A binder for this site on a RiboL-PSP-HEPN domain-containing protein from Pseudomonadaceae faced a mixed chemical problem. The target's helices presented leucines, isoleucines and aromatic rings among charged side chains, so nonpolar surface had to be covered without stranding polar groups away from water. All structures and outcomes here were model predictions, not experimental results.

Target sequence: MIMESQGLCERFDKALISLLDMNGILRDDLNALLDAFPDQRSQVLRRNFVRASWAYVEAITHAFKLMVSMLVSEGACKLEPKEAAFLERPRTATLTNIEQTIKLVAKVFSVPECNIGNGADWRHVGPSMKIRNRLVHPKSMESLHVTDSEWDTHRDGFVWLVEAFDGLLTDISGNGEQRNRGS

Starting minibinder, 70 residues: MSKAFILFLAAKFAIDAEFFKFFKEDDKDPEKYKKMKKKYDEIEEEILDILENSENPEEELKKVLKRIKK

## Mutant 1: A10→P, K28→H

The binder was altered by A10→P and K28→H, and its predicted grip loosened. P10 kept alanine's contact with target L169 and added S173, while H28 newly reached target L34 and hydrogen-bonded to D35. The pose shifted, however. Proline lacks a backbone amide hydrogen and may have distorted the binder's first helix.

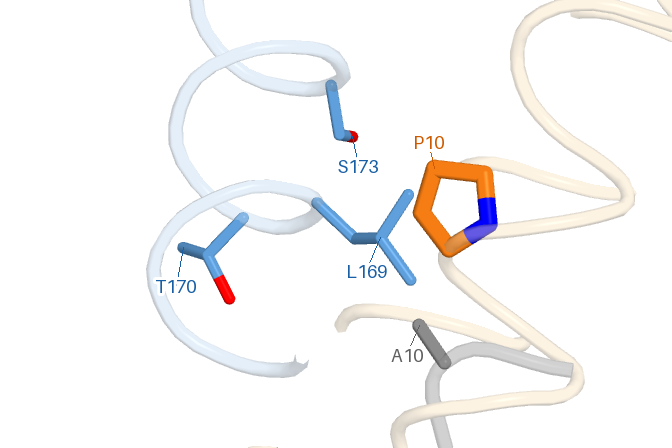
A10→P beside target L169, T170 and S173, with the old side chain gray, the new one orange and target residues blue. These views use one predicted model apiece and draw its polar contacts as dashes; only those that persist from model to model count as bonds in the text.

## Mutant 2: F20→Q, K21→W

What F20→Q and K21→W produced was weaker predicted binding. Binder F20 had rested against target L30, F49 and F158; glutamine kept F158 and reached V162 but left the others. W21 gave up the salt bridge to target E163 and found no stable partner. Either loss could have mattered.

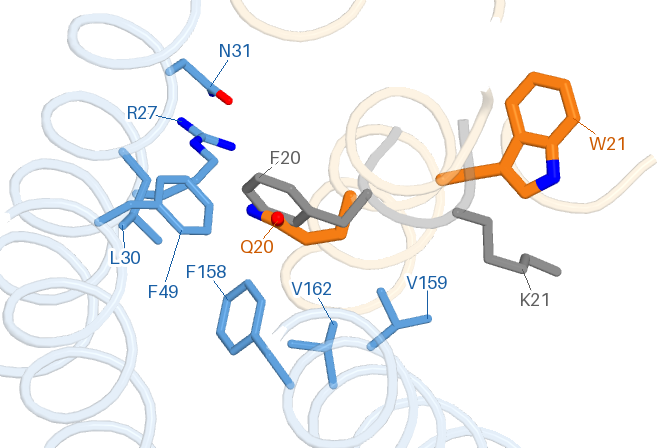
F20→Q and K21→W near target L30, F49, F158 and V162.

## Mutant 3: A10→G, E44→D

A10→G with E44→D appeared severely detrimental to modelled binding. D44, on the second helix, preserved the salt bridge to target R27, whereas G10 only grazed target D166 and L169. Glycine was the likelier cause, since it removes a packing methyl group and tends to destabilize helices.

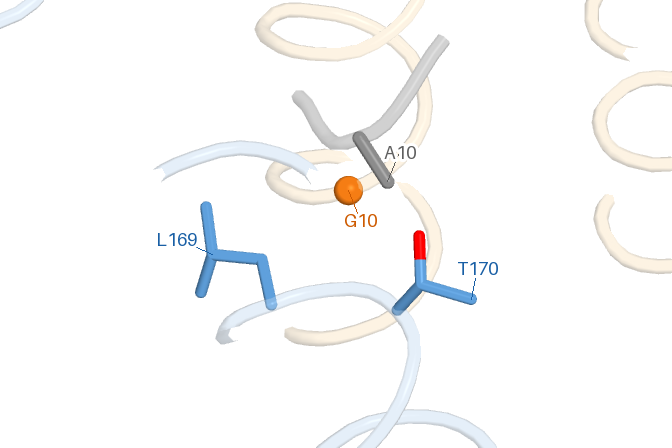
A10→G beside target L169 and T170.

## Mutant 4: F8→R, A10→I

F8→R and A10→I made predicted binding much weaker. Binder F8 had covered target L20, and A10 had met target L169. The mutant could not be placed reliably, so its contacts were unknown. A charge beside leucine and a branched side chain in alanine's space were both plausible liabilities.

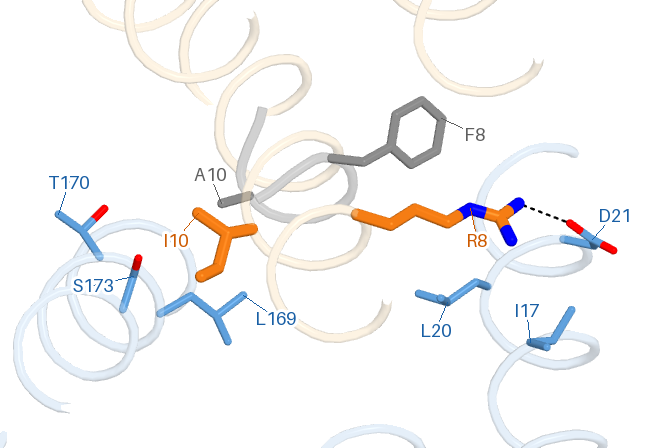
F8→R and A10→I with target I17, L20, L169 and S173.

## Mutant 5: K12→Y, F19→D

For K12→Y and F19→D, the model expected binding to fall sharply. Y12 traded lysine's packing against target L20 for a hydrogen bond to R27. D19 lost the ring's contact with target L34 and merely brushed N31. The binder also shifted, suggesting that the new bond did not repay the disturbed packing.

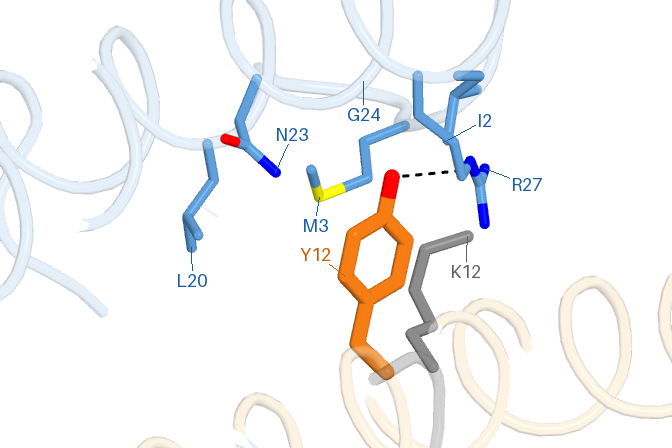
K12→Y near target L20, N23 and R27.

## Mutant 6: I6→L, E42→K

Next came I6→L and E42→K, which improved computed binding. L6 stayed against target I172 and S173 but left L16, and position 42 made no lasting contact before or after. Binder K69 gained target T170, while binder E44 lost its salt bridge to target R27. These contacts did not clearly explain the gain. Both changes were carried forward in the best design so far.

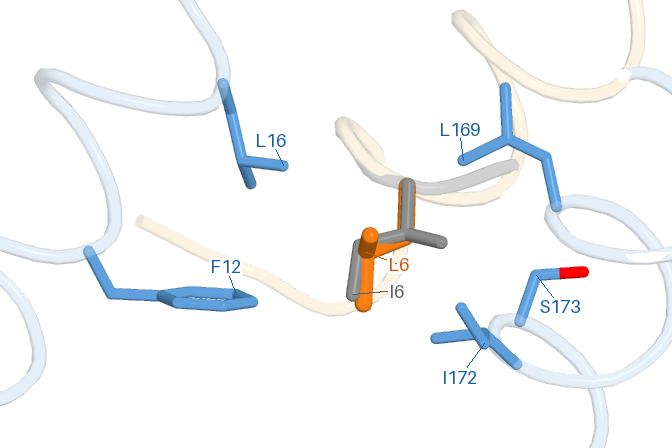
I6→L among target L16, I172 and S173.

## Mutant 7: K3→V, D27→L

The best design so far was altered by K3→V and D27→L, and its modelled grip slackened. Position 3 only skimmed the region around target G176 with either side chain, and L27 lost aspartate's faint contact with target Q40. Such marginal contacts explained little, though swapping charges for nonpolar groups at the rim may have been unfavorable.

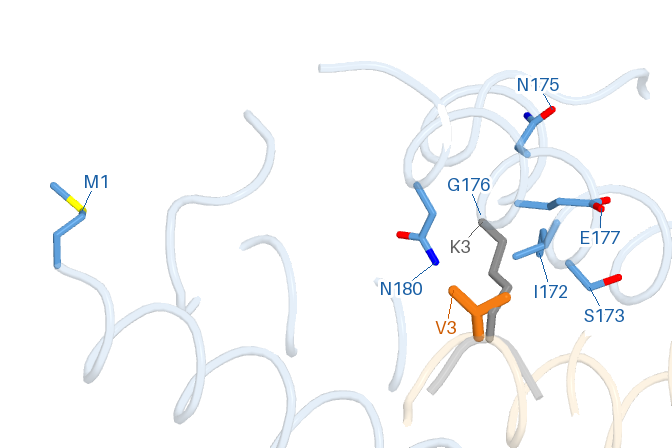
K3→V near target S173, G176, E177 and N180.

## Mutant 8: L9→M, K37→R

What L9→M and K37→R yielded was weaker computed binding. M9 retained target L16 and L20 and extended to M67 and L169; R37 met target N31 as lysine had. Binder F13, however, lost target L19 and N23, and binder F5 lost target L20. The longer methionine may have gained reach at its neighbors' expense.

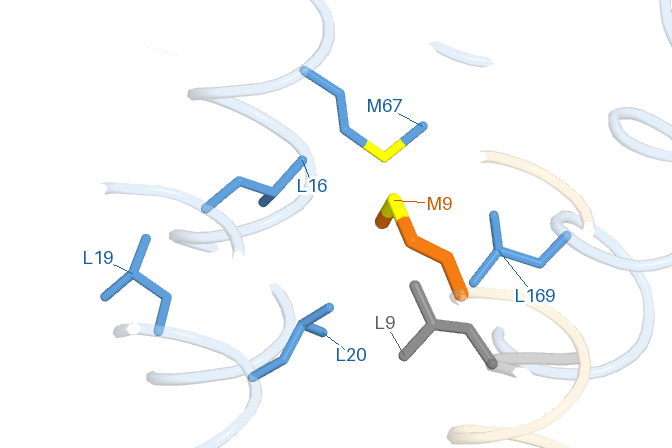
L9→M among target L16, L20, M67 and L169.

## Mutant 9: S2→T, D16→N

S2→T with D16→N appeared beneficial to predicted binding. T2 hydrogen-bonded to target D13, where serine had lacked a steady partner. N16 kept the hydrogen bonds to target N23 and Y56 and replaced the salt bridge to R27 with a hydrogen bond. An amide both donates and accepts, which may have suited this polar cluster, but neither change was tested alone. Both joined the best design so far.

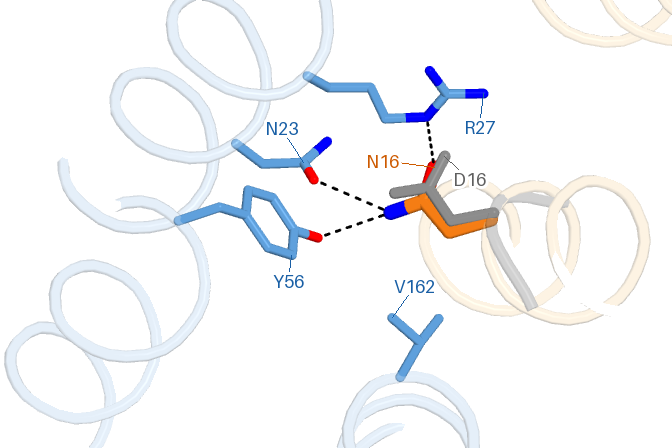
D16→N beside target N23, R27 and Y56.

## Mutant 10: T2→K, K21→F

T2→K and K21→F made modelled binding little different. K2 formed a salt bridge with target D13 and lay against F12. F21 surrendered the salt bridge to target E163 and scarcely reached it or V159. Gain and loss may have cancelled, and neither change was kept.

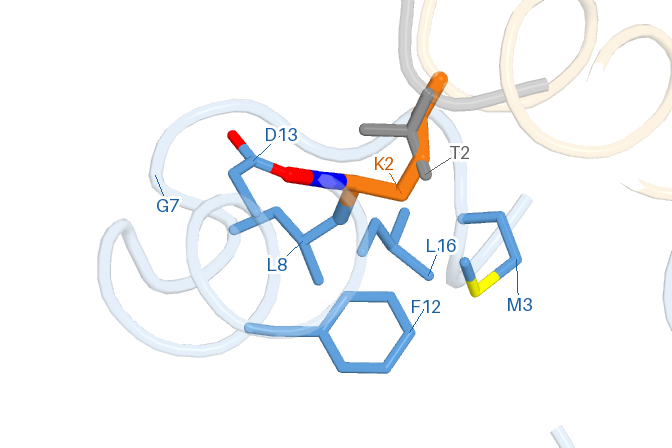
T2→K near target F12 and D13.

## Mutant 11: F13→Y, A14→H

For F13→Y and A14→H, the model expected binding to fall. Y13 retained most of phenylalanine's packing and hydrogen-bonded to the backbone of target L19, while H14 turned a glancing contact with target D166 into a hydrogen bond. The contacts gave no clear cause, but burying a hydroxyl near target I60 and F165 may have cost more than the bonds returned.

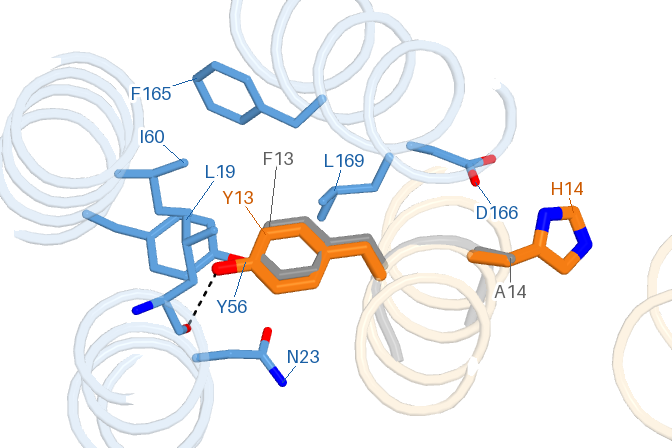
F13→Y and A14→H with target L19, I60, F165 and D166.

## Mutant 12: F5→Y, A10→L

Next came F5→Y and A10→L, which greatly worsened predicted binding. Binder F5 had nestled against target L16, I17 and L20; tyrosine only grazed L16 and I17. L10 spread from target L169 to T170 and S173, while binder K3 and L7 lost their hold on S173. The larger residue may have wedged the helices apart.

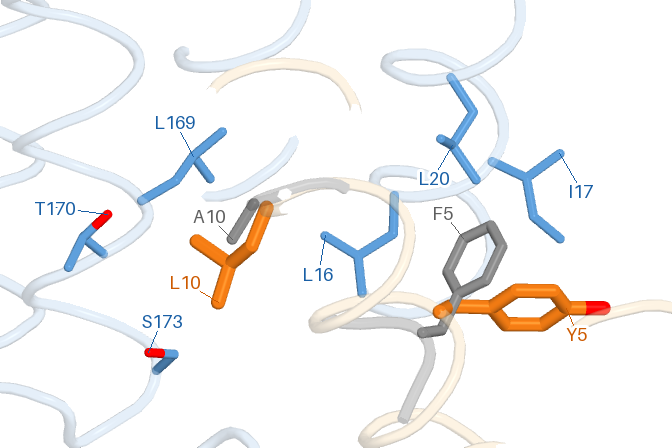
F5→Y and A10→L with target L16, I17, L169 and S173.

## Mutant 13: A10→G, K24→T

The binder was altered by A10→G and K24→T, and its computed grip loosened. Glycine again made only faint contact with target L169. T24 still touched target R155 and V159 but lost lysine's salt bridge to D156, and binder K21 lost its bridge to target E163. Both poorer packing and lost charge pairing probably contributed.

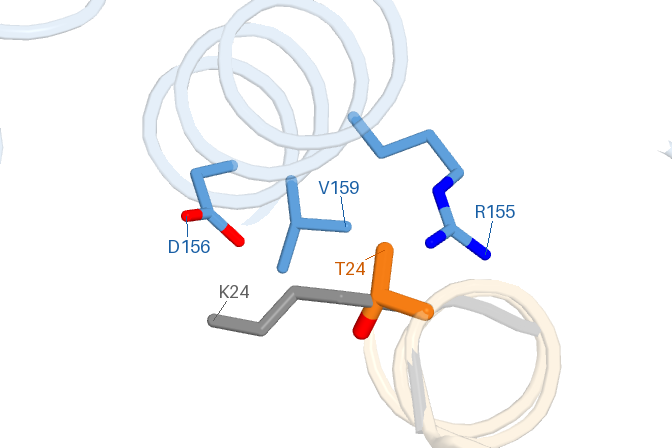
K24→T beside target R155, D156 and V159.

## Mutant 14: F19→E, F23→L

What F19→E and F23→L produced was essentially unaltered predicted binding. E19 exchanged packing against target R27 and L34 for a salt bridge to R27. L23 kept target L34, F49 and R155, losing W151 but gaining F158. Both replacements seemed to offer workable alternative contacts, but neither was retained.

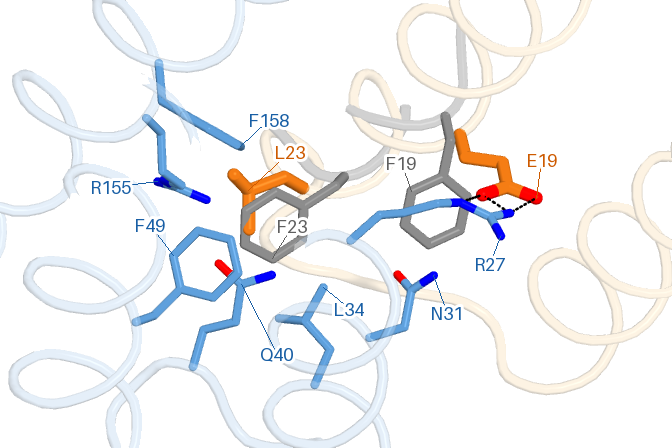
F19→E and F23→L with target R27, L34, F49 and F158.

## Mutant 15: L9→Q, F20→L

L9→Q with F20→L appeared strongly detrimental to computed binding. Q9 kept target L20 but lost L16. Leucine at binder position 20 held target F158 and V162 without reaching R27, L30 or F49 as the ring had. Binder N16 also lost its hydrogen bond to target R27. As in mutant 2, a smaller side chain seemed unable to span this pocket.

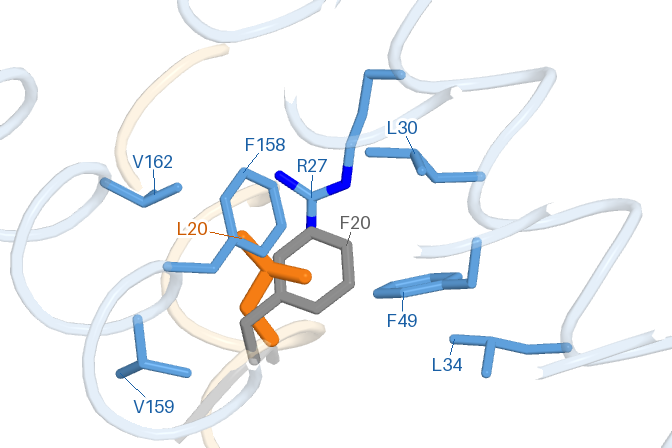
F20→L among target L30, F49, F158 and V162.

## Mutant 16: A11→I, D26→Y

A11→I and D26→Y made predicted binding stronger. Position 11 had no persistent target contact, and position 26 only brushed target Q40, both before and after. Elsewhere, binder F23 gained target F158 and V159, and binder K24 gained target D152, while other packing was lost. The benefit may have been indirect, as the changed residues' own contacts did not explain it. Both changes were kept.

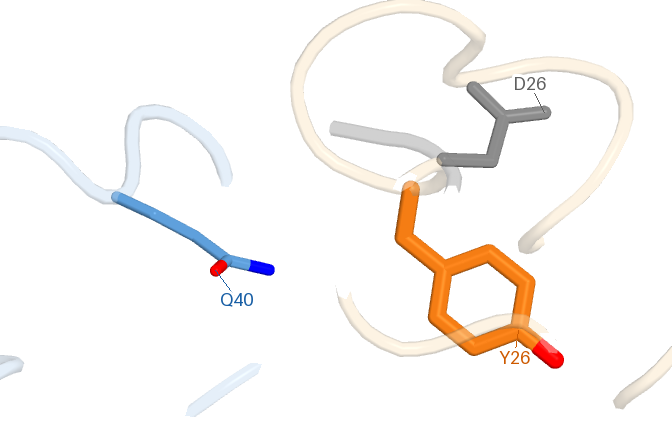
D26→Y beside target Q40.

## Mutant 17: F5→Y, K24→V

For F5→Y and K24→V, the model expected binding to drop. Y5 kept target L16 and I17 but exchanged L20 for D13. V24 made a backbone hydrogen bond to target R155, losing lysine's packing against D152 and R155 and its salt bridge to D156. These losses echoed mutants 12 and 13, and either change could have been responsible.

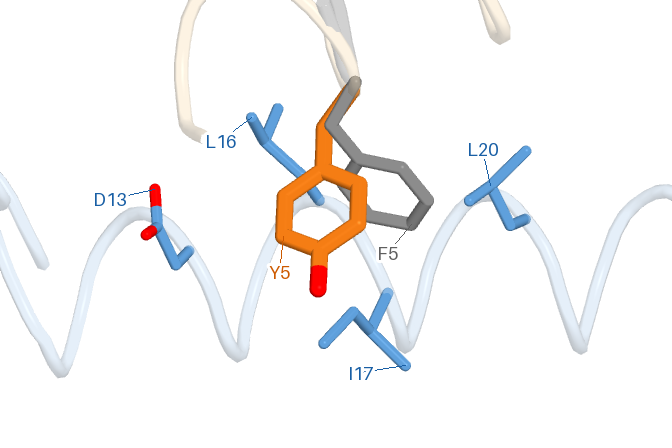
F5→Y near target D13, L16, I17 and L20.

## The resulting design

Mutant 16 was the best overall, with far better predicted binding than the start. It carried S2→T, I6→L, A11→I, D16→N, D26→Y and E42→K.

Final sequence: MTKAFLLFLAIKFAINAEFFKFFKEYDKDPEKYKKMKKKYDKIEEEILDILENSENPEEELKKVLKRIKK

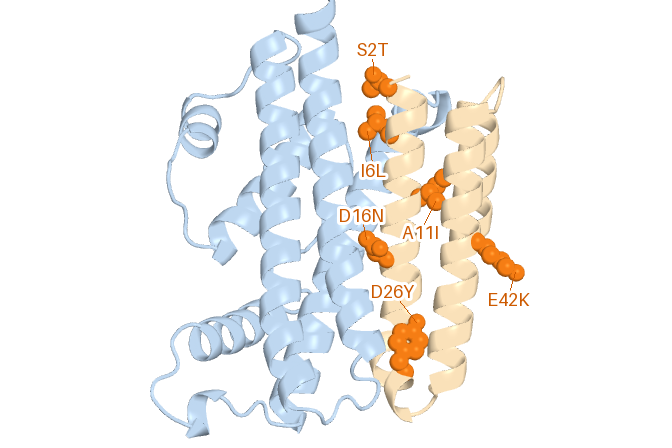
The final complex, with the target pale blue, the binder pale orange and side chains that differ from the start as orange spheres.

## What the predictions favored

Because changes came in pairs, preferences at single positions remained inferences. The predictions favored a nonpolar face along the binder's first helix. Binder F5, L6, F8 and L9 covered the patch around target L16 and L20. Binder F13 sat among target L19, I60 and F165, and binder F20 spanned target F49 and F158. Position 10, against target L169, favored alanine: every mutant with glycine, proline, isoleucine or leucine there fared worse.

Around that face, the predictions favored matched polar partners: binder N16 with target N23, R27 and Y56; threonine or perhaps lysine at binder position 2 with target D13; and binder K24 with target D156. Binder Y33 and K69, never varied, reached target D35 and D166 from the other helices. Binder positions 19 and 23 were more forgiving, accepting glutamate and leucine together.

The predictions disfavored mutants that added hydroxyls to binder F5 or F13, shrank F20, replaced L9 with methionine or glutamine, or removed the charge of K24. New contacts often failed to improve predicted binding when existing packing was disturbed.